The target is a bacterial DUF4242 domain-containing protein: MFITIEHQIHDSAGFQQCAERVFPLPEALHVHQFLPAEDLSRAVCLYEAPSIDRLRDYLDPLLGQTSTQRYFPVAEAHAIGLPMQQLA

The starting design is a minibinder of 94 residues: SEAIESVLFSLLIFYLRVVNAFRRNPELVREMHRALREALRRFREARDAGDREGQIEAMRRAEESFRRLLDRFGADGHRRELERIARRVRRLAS

Predicted starting complex, target first:
Amino acid sequence: MFITIEHQIHDSAGFQQCAERVFPLPEALHVHQFLPAEDLSRAVCLYEAPSIDRLRDYLDPLLGQTSTQRYFPVAEAHAIGLPMQQLA
Amino acid sequence: SEAIESVLFSLLIFYLRVVNAFRRNPELVREMHRALREALRRFREARDAGDREGQIEAMRRAEESFRRLLDRFGADGHRRELERIARRVRRLAS
């Protein structure tokens, strides 16, 4: 499923430091977009994951000291610009 | 002067950009993943030891590994971005 994450970033330097612990992602998780504000005070991401809980359980412990994440599932039927699904 | 963390972040973004652009090439994706994993392991070890020069060397090795992979797989459209990051890594060492 596609999931949007809104990051509210309270510690921009710390957020960048935490990124090295986030990557590489577990095999079940995939990031398609990373859209940071110019000052890195917030960012929007598009992820693919089995569920919101799986994504949250991975990211919140790693990012939670530097940012607050809000997760919502994407309504795929109404979305524009999602990555094309491809046969593996 | 630029922080180490900012340059590492740019390398991570570069990695993500390449693997998304080449998602239909599983060998390149797998090799980029392996190179990143090794580079991050070395970076963390150096950071934990208080070794700033070791952190910079880990990033230089990552850039070199990524460059070899771009050459091997003919990914010419990404070389300029990687060169800009490489210059930033060299400036950290000066």

The site on the target spans helical residues Q16, Q17, A19 and E20, loop residues F23 and P24, and strand residues V31, H32 and F34, along with the loop around P83 and M84. The binder faces it with its first two helices. All structures and binding outcomes here are computed, not measured. Each step makes a substitution in the current lead, the best design up to that point.

Does the I13Y variant retain, exceed or fall short of the binding of the starting design? It is predicted to fall far short. In the binder's first helix, I13 rests against target F34, whereas with tyrosine there the binder cannot be placed reliably on the target. The larger ring and its polar hydroxyl probably fit poorly in a space that suits a compact hydrophobic side chain. I13 stays.

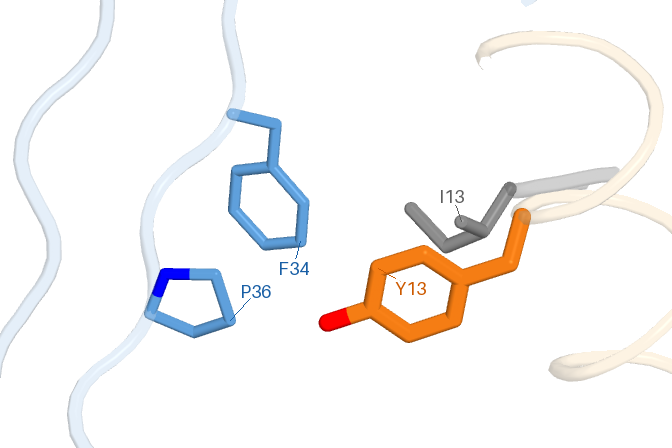
I13Y beside target F34 and P36, with the old side chain in grey, the new one in orange and target residues in blue. Here and below, any dashes link polar atoms that lie close in one sampled model; the text follows the consensus of the predictions, so the two can differ.

If R44L went into the binder, would the complex be more or less stable? Much less stable, by prediction. R44, in the binder's second helix, forms a hydrogen bond to the backbone of target E20. A leucine side chain cannot donate that bond, which may explain why no dependable model of the complex emerges. Arginine is kept.

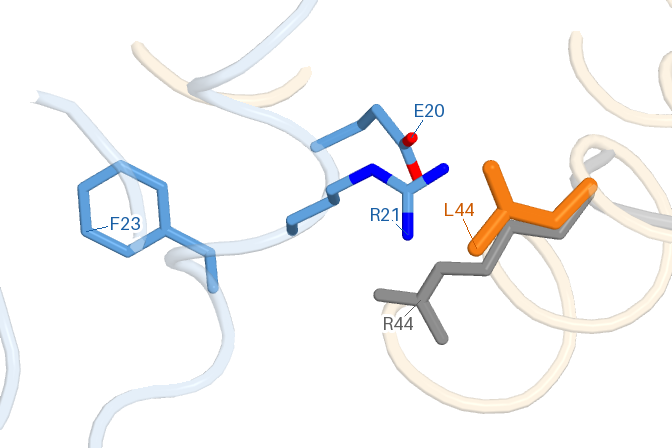
R44L laid onto the earlier design's pose, with target E20, R21 and F23.

Would you agree that the R23Q variant is a better binder than the current lead? Disagree; its predicted binding is about equal. The binder's loop residue R23 only grazes target Q86, and glutamine is just as loosely associated with target H32 and M84. Such a peripheral side chain seems to have little need of its charge. The substitution is not carried forward.

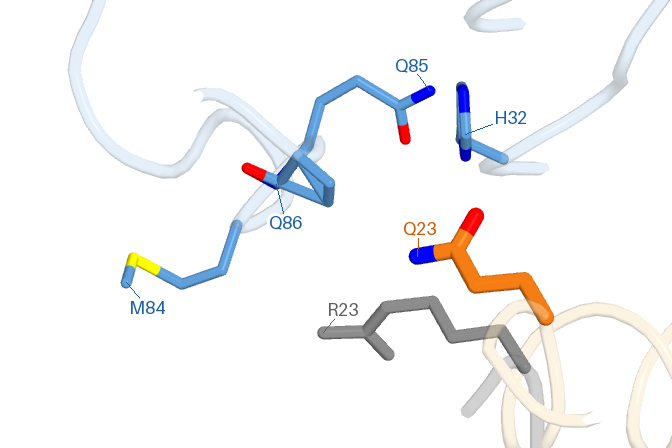
R23Q with target H32, M84, Q85 and Q86.

Which way does affinity for the target move with R24Y? The computed affinity stays roughly put. In the same binder loop, R24 lies against target Q86, while tyrosine lies against target M84 and Q85 and hydrogen-bonds to the M84 backbone. Binder L12 also picks up contact with target E20. The new interactions may simply offset the one given up, and the starting design remains the current lead.

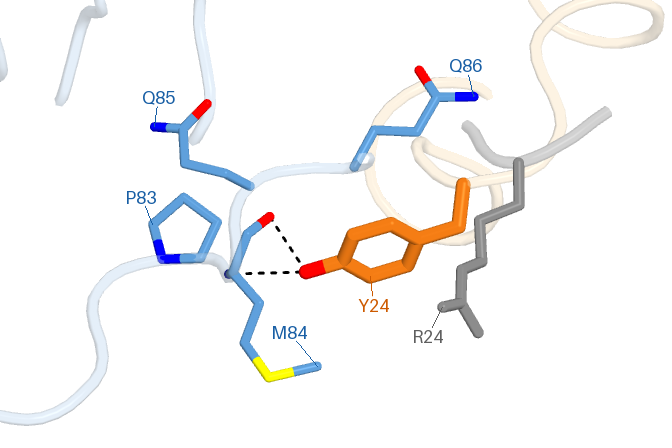
R24Y with target P83, M84, Q85 and Q86.

Does L8V favour or disfavour binding? It is predicted to do neither. Leucine and valine at this first-helix position both sit against target E20, so the smaller hydrophobic side chain appears adequate. Elsewhere, binder L12 gains contact with target E20 and binder L16 loses it with target V31. Valine is not adopted.

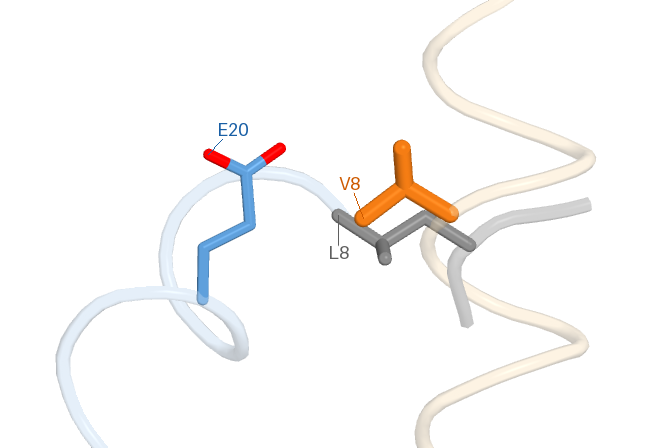
L8V next to target E20.

Does the L12I variant match, exceed or fall short of the current lead? Its modelled binding exceeds it by a wide margin. In the binder's first helix, L12 nestles against target A19 and F23, and isoleucine keeps both while also reaching target E20. The two side chains are isomers, so the likely advantage is shape, with isoleucine branching closer to the backbone. Merely reaching E20 is unlikely to be the whole reason, since L12 does so in the R24Y and L8V variants without a net benefit. The L12I variant becomes the current lead.

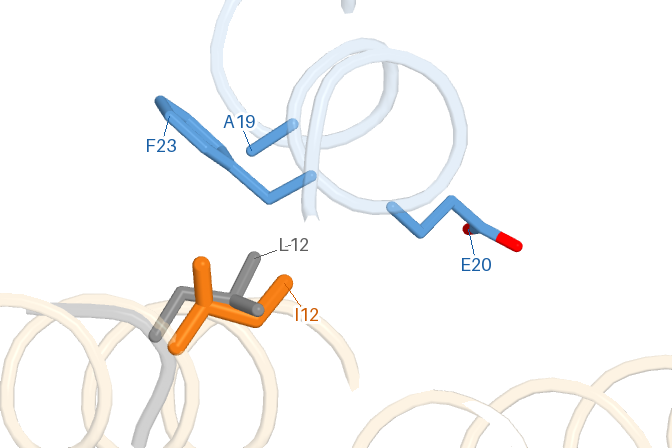
L12I among target A19, E20 and F23.

With N20T added, would the complex be more or less stable? It is expected to be about equally stable. N20, in the binder's first helix, hydrogen-bonds to the backbone of target V31, whereas threonine only brushes target V31 and H32. That bond seems to be worth little overall, perhaps because water can satisfy the same groups. N20 is retained.

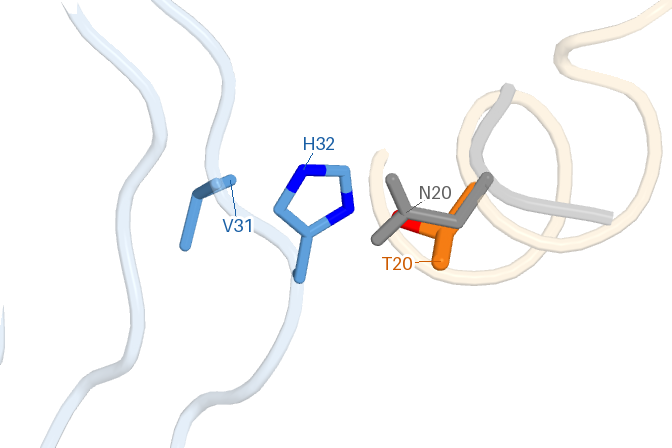
N20T with target V31 and H32.

Someone claims that the I12M variant binds better than the current lead; do you agree? Disagree; it is predicted to bind far worse. Methionine meets target A19, E20 and F23 just as isoleucine does, so the contacts do not explain the drop. One possibility is that a long, flexible chain fills this spot less snugly than a branched one. I12 stays.

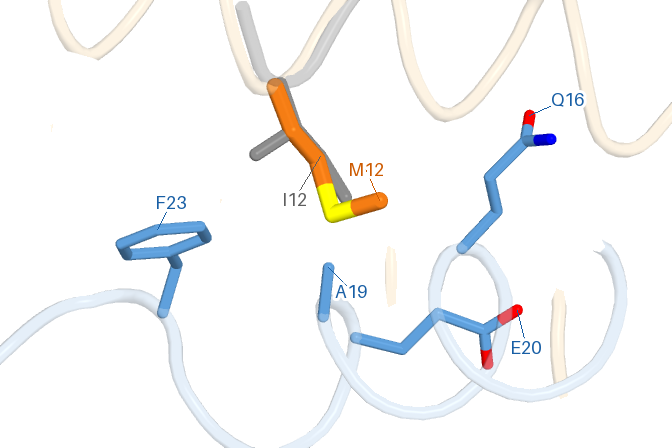
I12M with target Q16, A19, E20 and F23.

In which direction does L36S move the affinity? Sharply downward, as modelled. From the binder's second helix, L36 leans on target F23 and P24, while serine makes no lasting contact with the target. A small polar side chain presumably leaves these nonpolar rings poorly covered, and a new contact between binder F43 and target E20 does not make up the loss. Leucine is kept.

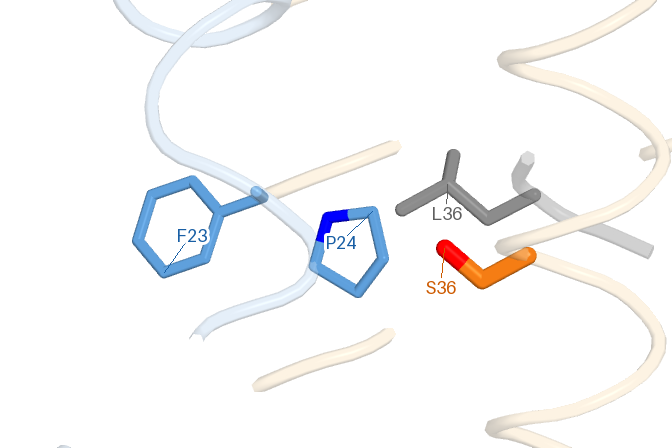
L36S beside target F23 and P24.

Is binding favoured or disfavoured by I12H? It is strongly disfavoured in the prediction. Isoleucine fits against target A19, E20 and F23, but the histidine variant has no trustworthy bound arrangement. A flat, polar ring is probably a poor match for this largely nonpolar patch. The current lead is unchanged.

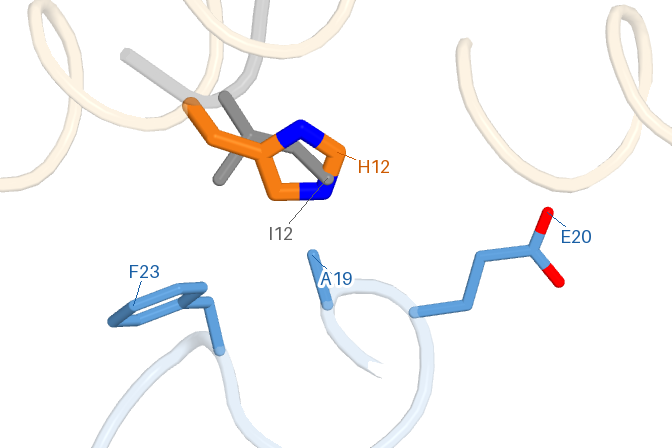
I12H with target A19, E20 and F23.

Does the L40F variant retain, exceed or fall short of the binding of the current lead? It is computed to fall short. L40, in the binder's second helix, rests on target E20. Phenylalanine keeps that contact and adds target F23, but binder I12 loses its contact with E20. The bulkier ring may win its extra contact by disturbing the fit nearby, and L40 stays.

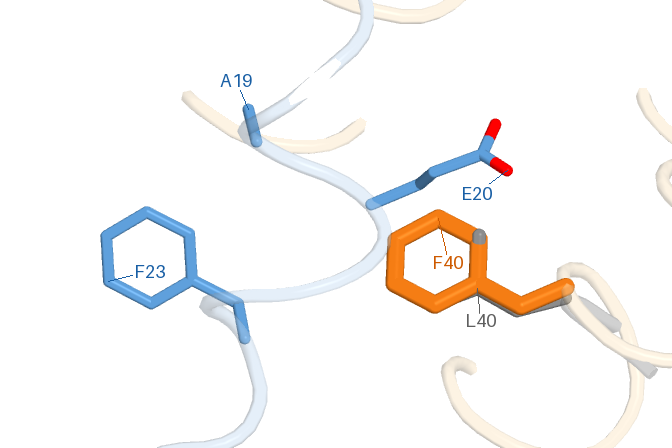
L40F with target A19, E20 and F23.

Would E5Q make the complex more or less stable? Its predicted stability is about the same. Near the start of the binder's first helix, glutamate and glutamine both lie alongside target Q17. They are similar in size, and the contact apparently does not depend on a negative charge. The current lead keeps E5.

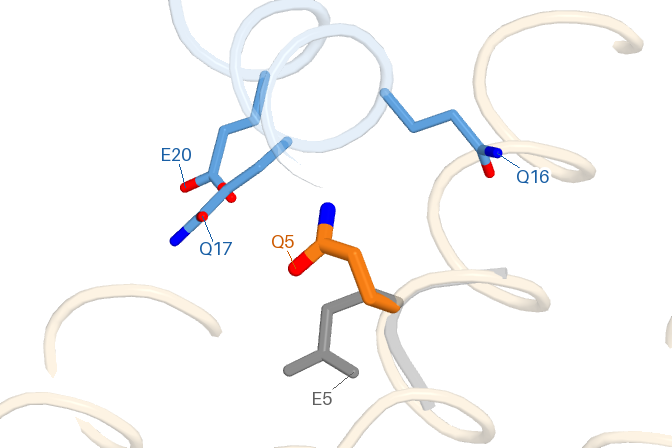
E5Q with target Q16, Q17 and E20.

Is it fair to claim that the L8Y variant is a better binder than the current lead? No; its modelled binding is far worse. In the current lead, L8 only skims target E20, and tyrosine does likewise. Binder I12 loses contact with E20, although binder R44 gains packing against it, binder N20 gains a hydrogen bond to target H32, and binder R23 gains a salt bridge to target E48. The large ring may shift the binder, trading a good central fit for less useful contacts. Tyrosine is not adopted.

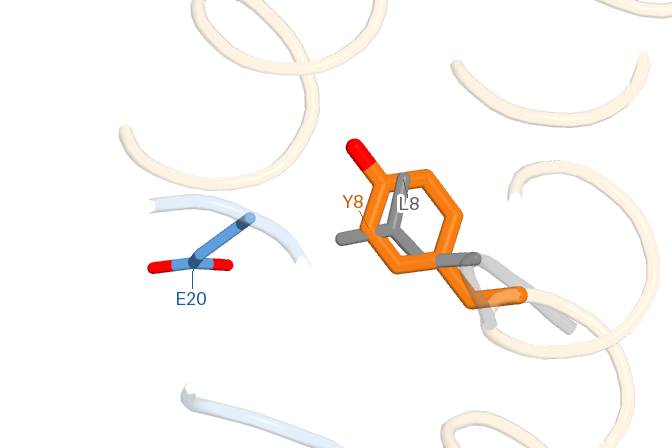
L8Y next to target E20.

Where does the affinity go with L8M? Upward, according to the prediction. Methionine settles against target E20, which leucine scarcely reaches in this design, and binder F43 also comes into contact with E20. The gain comes even though binder E5 now sits near the like charge of E20. A slender, flexible side chain can plausibly follow the nonpolar stem of the glutamate more closely than leucine or valine, without tyrosine's bulk. The current lead now carries L8M and L12I.

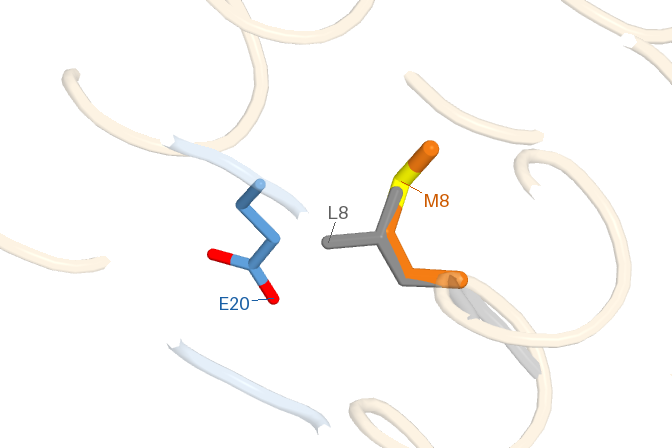
L8M next to target E20.

Does M8R favour or disfavour binding to the target? It is predicted to disfavour it heavily. Arginine replaces methionine's packing against target E20 with a salt bridge, and binder E5 is no longer near that like charge. However, binder F43 loses contact with E20, and binder R44 loses its hydrogen bond to the E20 backbone. The new charge pair seems to cost more in surrounding interactions than it returns. M8 stays.

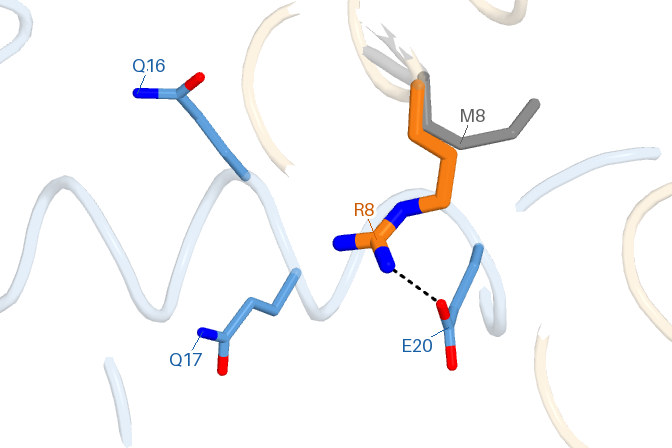
M8R with target Q16, Q17 and E20.

Does the E5G variant keep, surpass or fall below the binding of the current lead? It is expected roughly to keep it. Glycine gives up the contact with target Q17 and only grazes target Q16, but it also removes the negative charge near target E20, while binder L16 regains contact with target V31. These effects may cancel, or each may be small. This step is not carried forward.

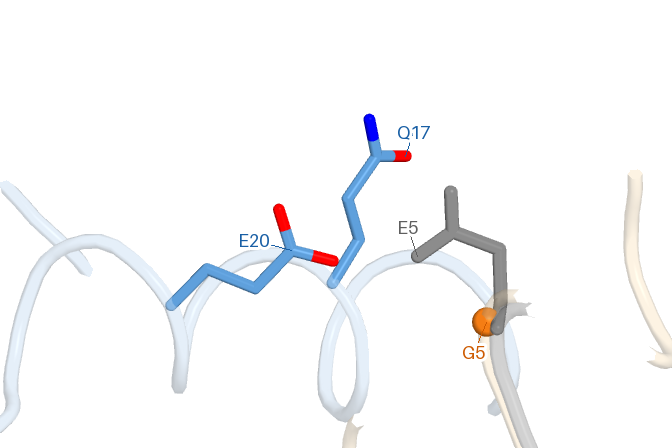
E5G with target Q17 and E20.

If F9R went into the binder, would the complex gain or lose stability? It is predicted to lose a great deal. F9, in the binder's first helix, bridges the target's helix and strand by lying against Q16, A19 and F34. With arginine, the binder's placement becomes uncertain. A charged, flexible side chain is probably a poor substitute for an aromatic ring on this mostly nonpolar surface, and F9 is kept.

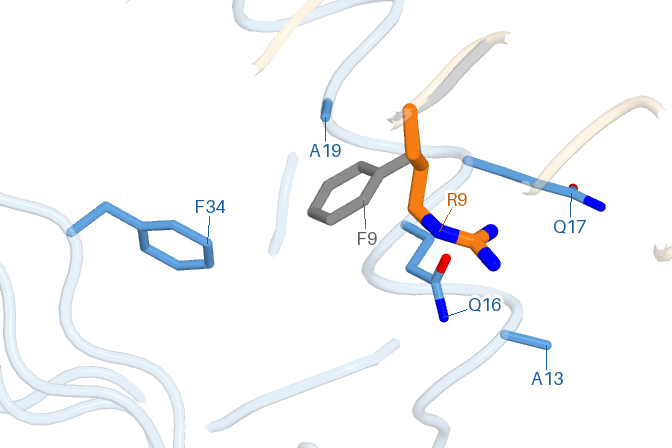
F9R laid onto the earlier design's pose, with target A13, Q16, Q17, A19 and F34.

Would you accept the claim that the R23I variant binds better than the current lead? No; the two are computed to be about equal. Here the binder's R23 makes only glancing contact with target P83 and M84, whereas isoleucine rests against target H30 and Q86. Binder L16 also gains contact with target V31, and binder N20 a hydrogen bond to target H30. As with R23Q, changes along this edge seem to count for little, and R23 stays.

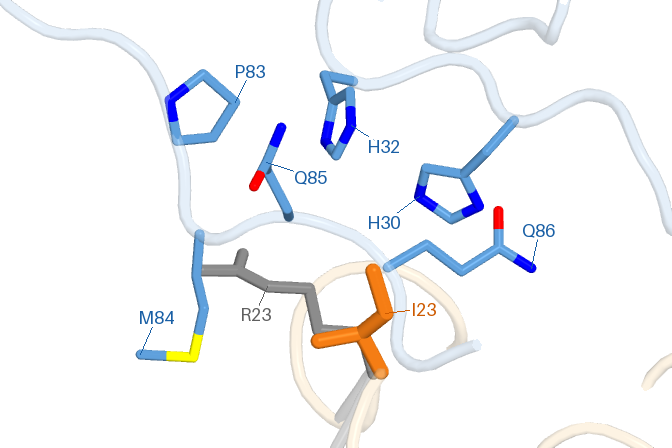
R23I with target H30, H32, P83, M84, Q85 and Q86.

The best design overall carries L8M and L12I and is predicted to bind far better than the start, with a confidently modelled interface: SEAIESVMFSLIIFYLRVVNAFRRNPELVREMHRALREALRRFREARDAGDREGQIEAMRRAEESFRRLLDRFGADGHRRELERIARRVRRLAS

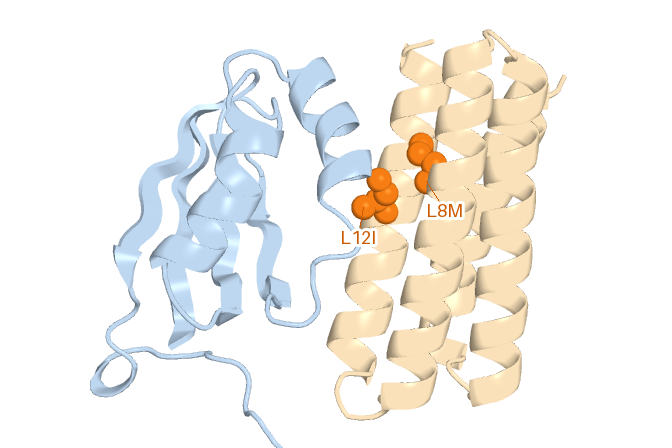
The whole final complex, with the target in pale blue, the binder in pale orange and the side chains introduced by L8M and L12I as orange spheres.

For this target, the predictions favour close hydrophobic packing around its A19, E20, F23, P24 and F34. The binder's first helix supplies a flexible methionine at position 8, an aromatic phenylalanine at 9 and compact isoleucines at 12 and 13, with L16 also lying against target F23. Shape matters especially at position 12, where isoleucine does far better than even leucine or methionine. On the second helix, leucines are favoured at 36, over target F23 and P24, and at 40, against target E20.

Target E20 is the hub of the modelled interface. Binder M8, I12, L40 and F43 surround it, R44 hydrogen-bonds to its backbone, and R47 pairs with its charge, although positions 43 and 47 are not themselves tested. Binder positions 5, 20, 23 and 24 tolerate the substitutions tried but gain nothing from them.

The predictions argue against bulky rings at binder positions 8, 13 and 40, against polar or charged replacements at 8, 9, 12 and 36, and against giving up the hydrogen-bond donor at 44. They favour preserving the fit around target E20 and F23 over adding contacts at the rim or a salt bridge that disturbs that fit.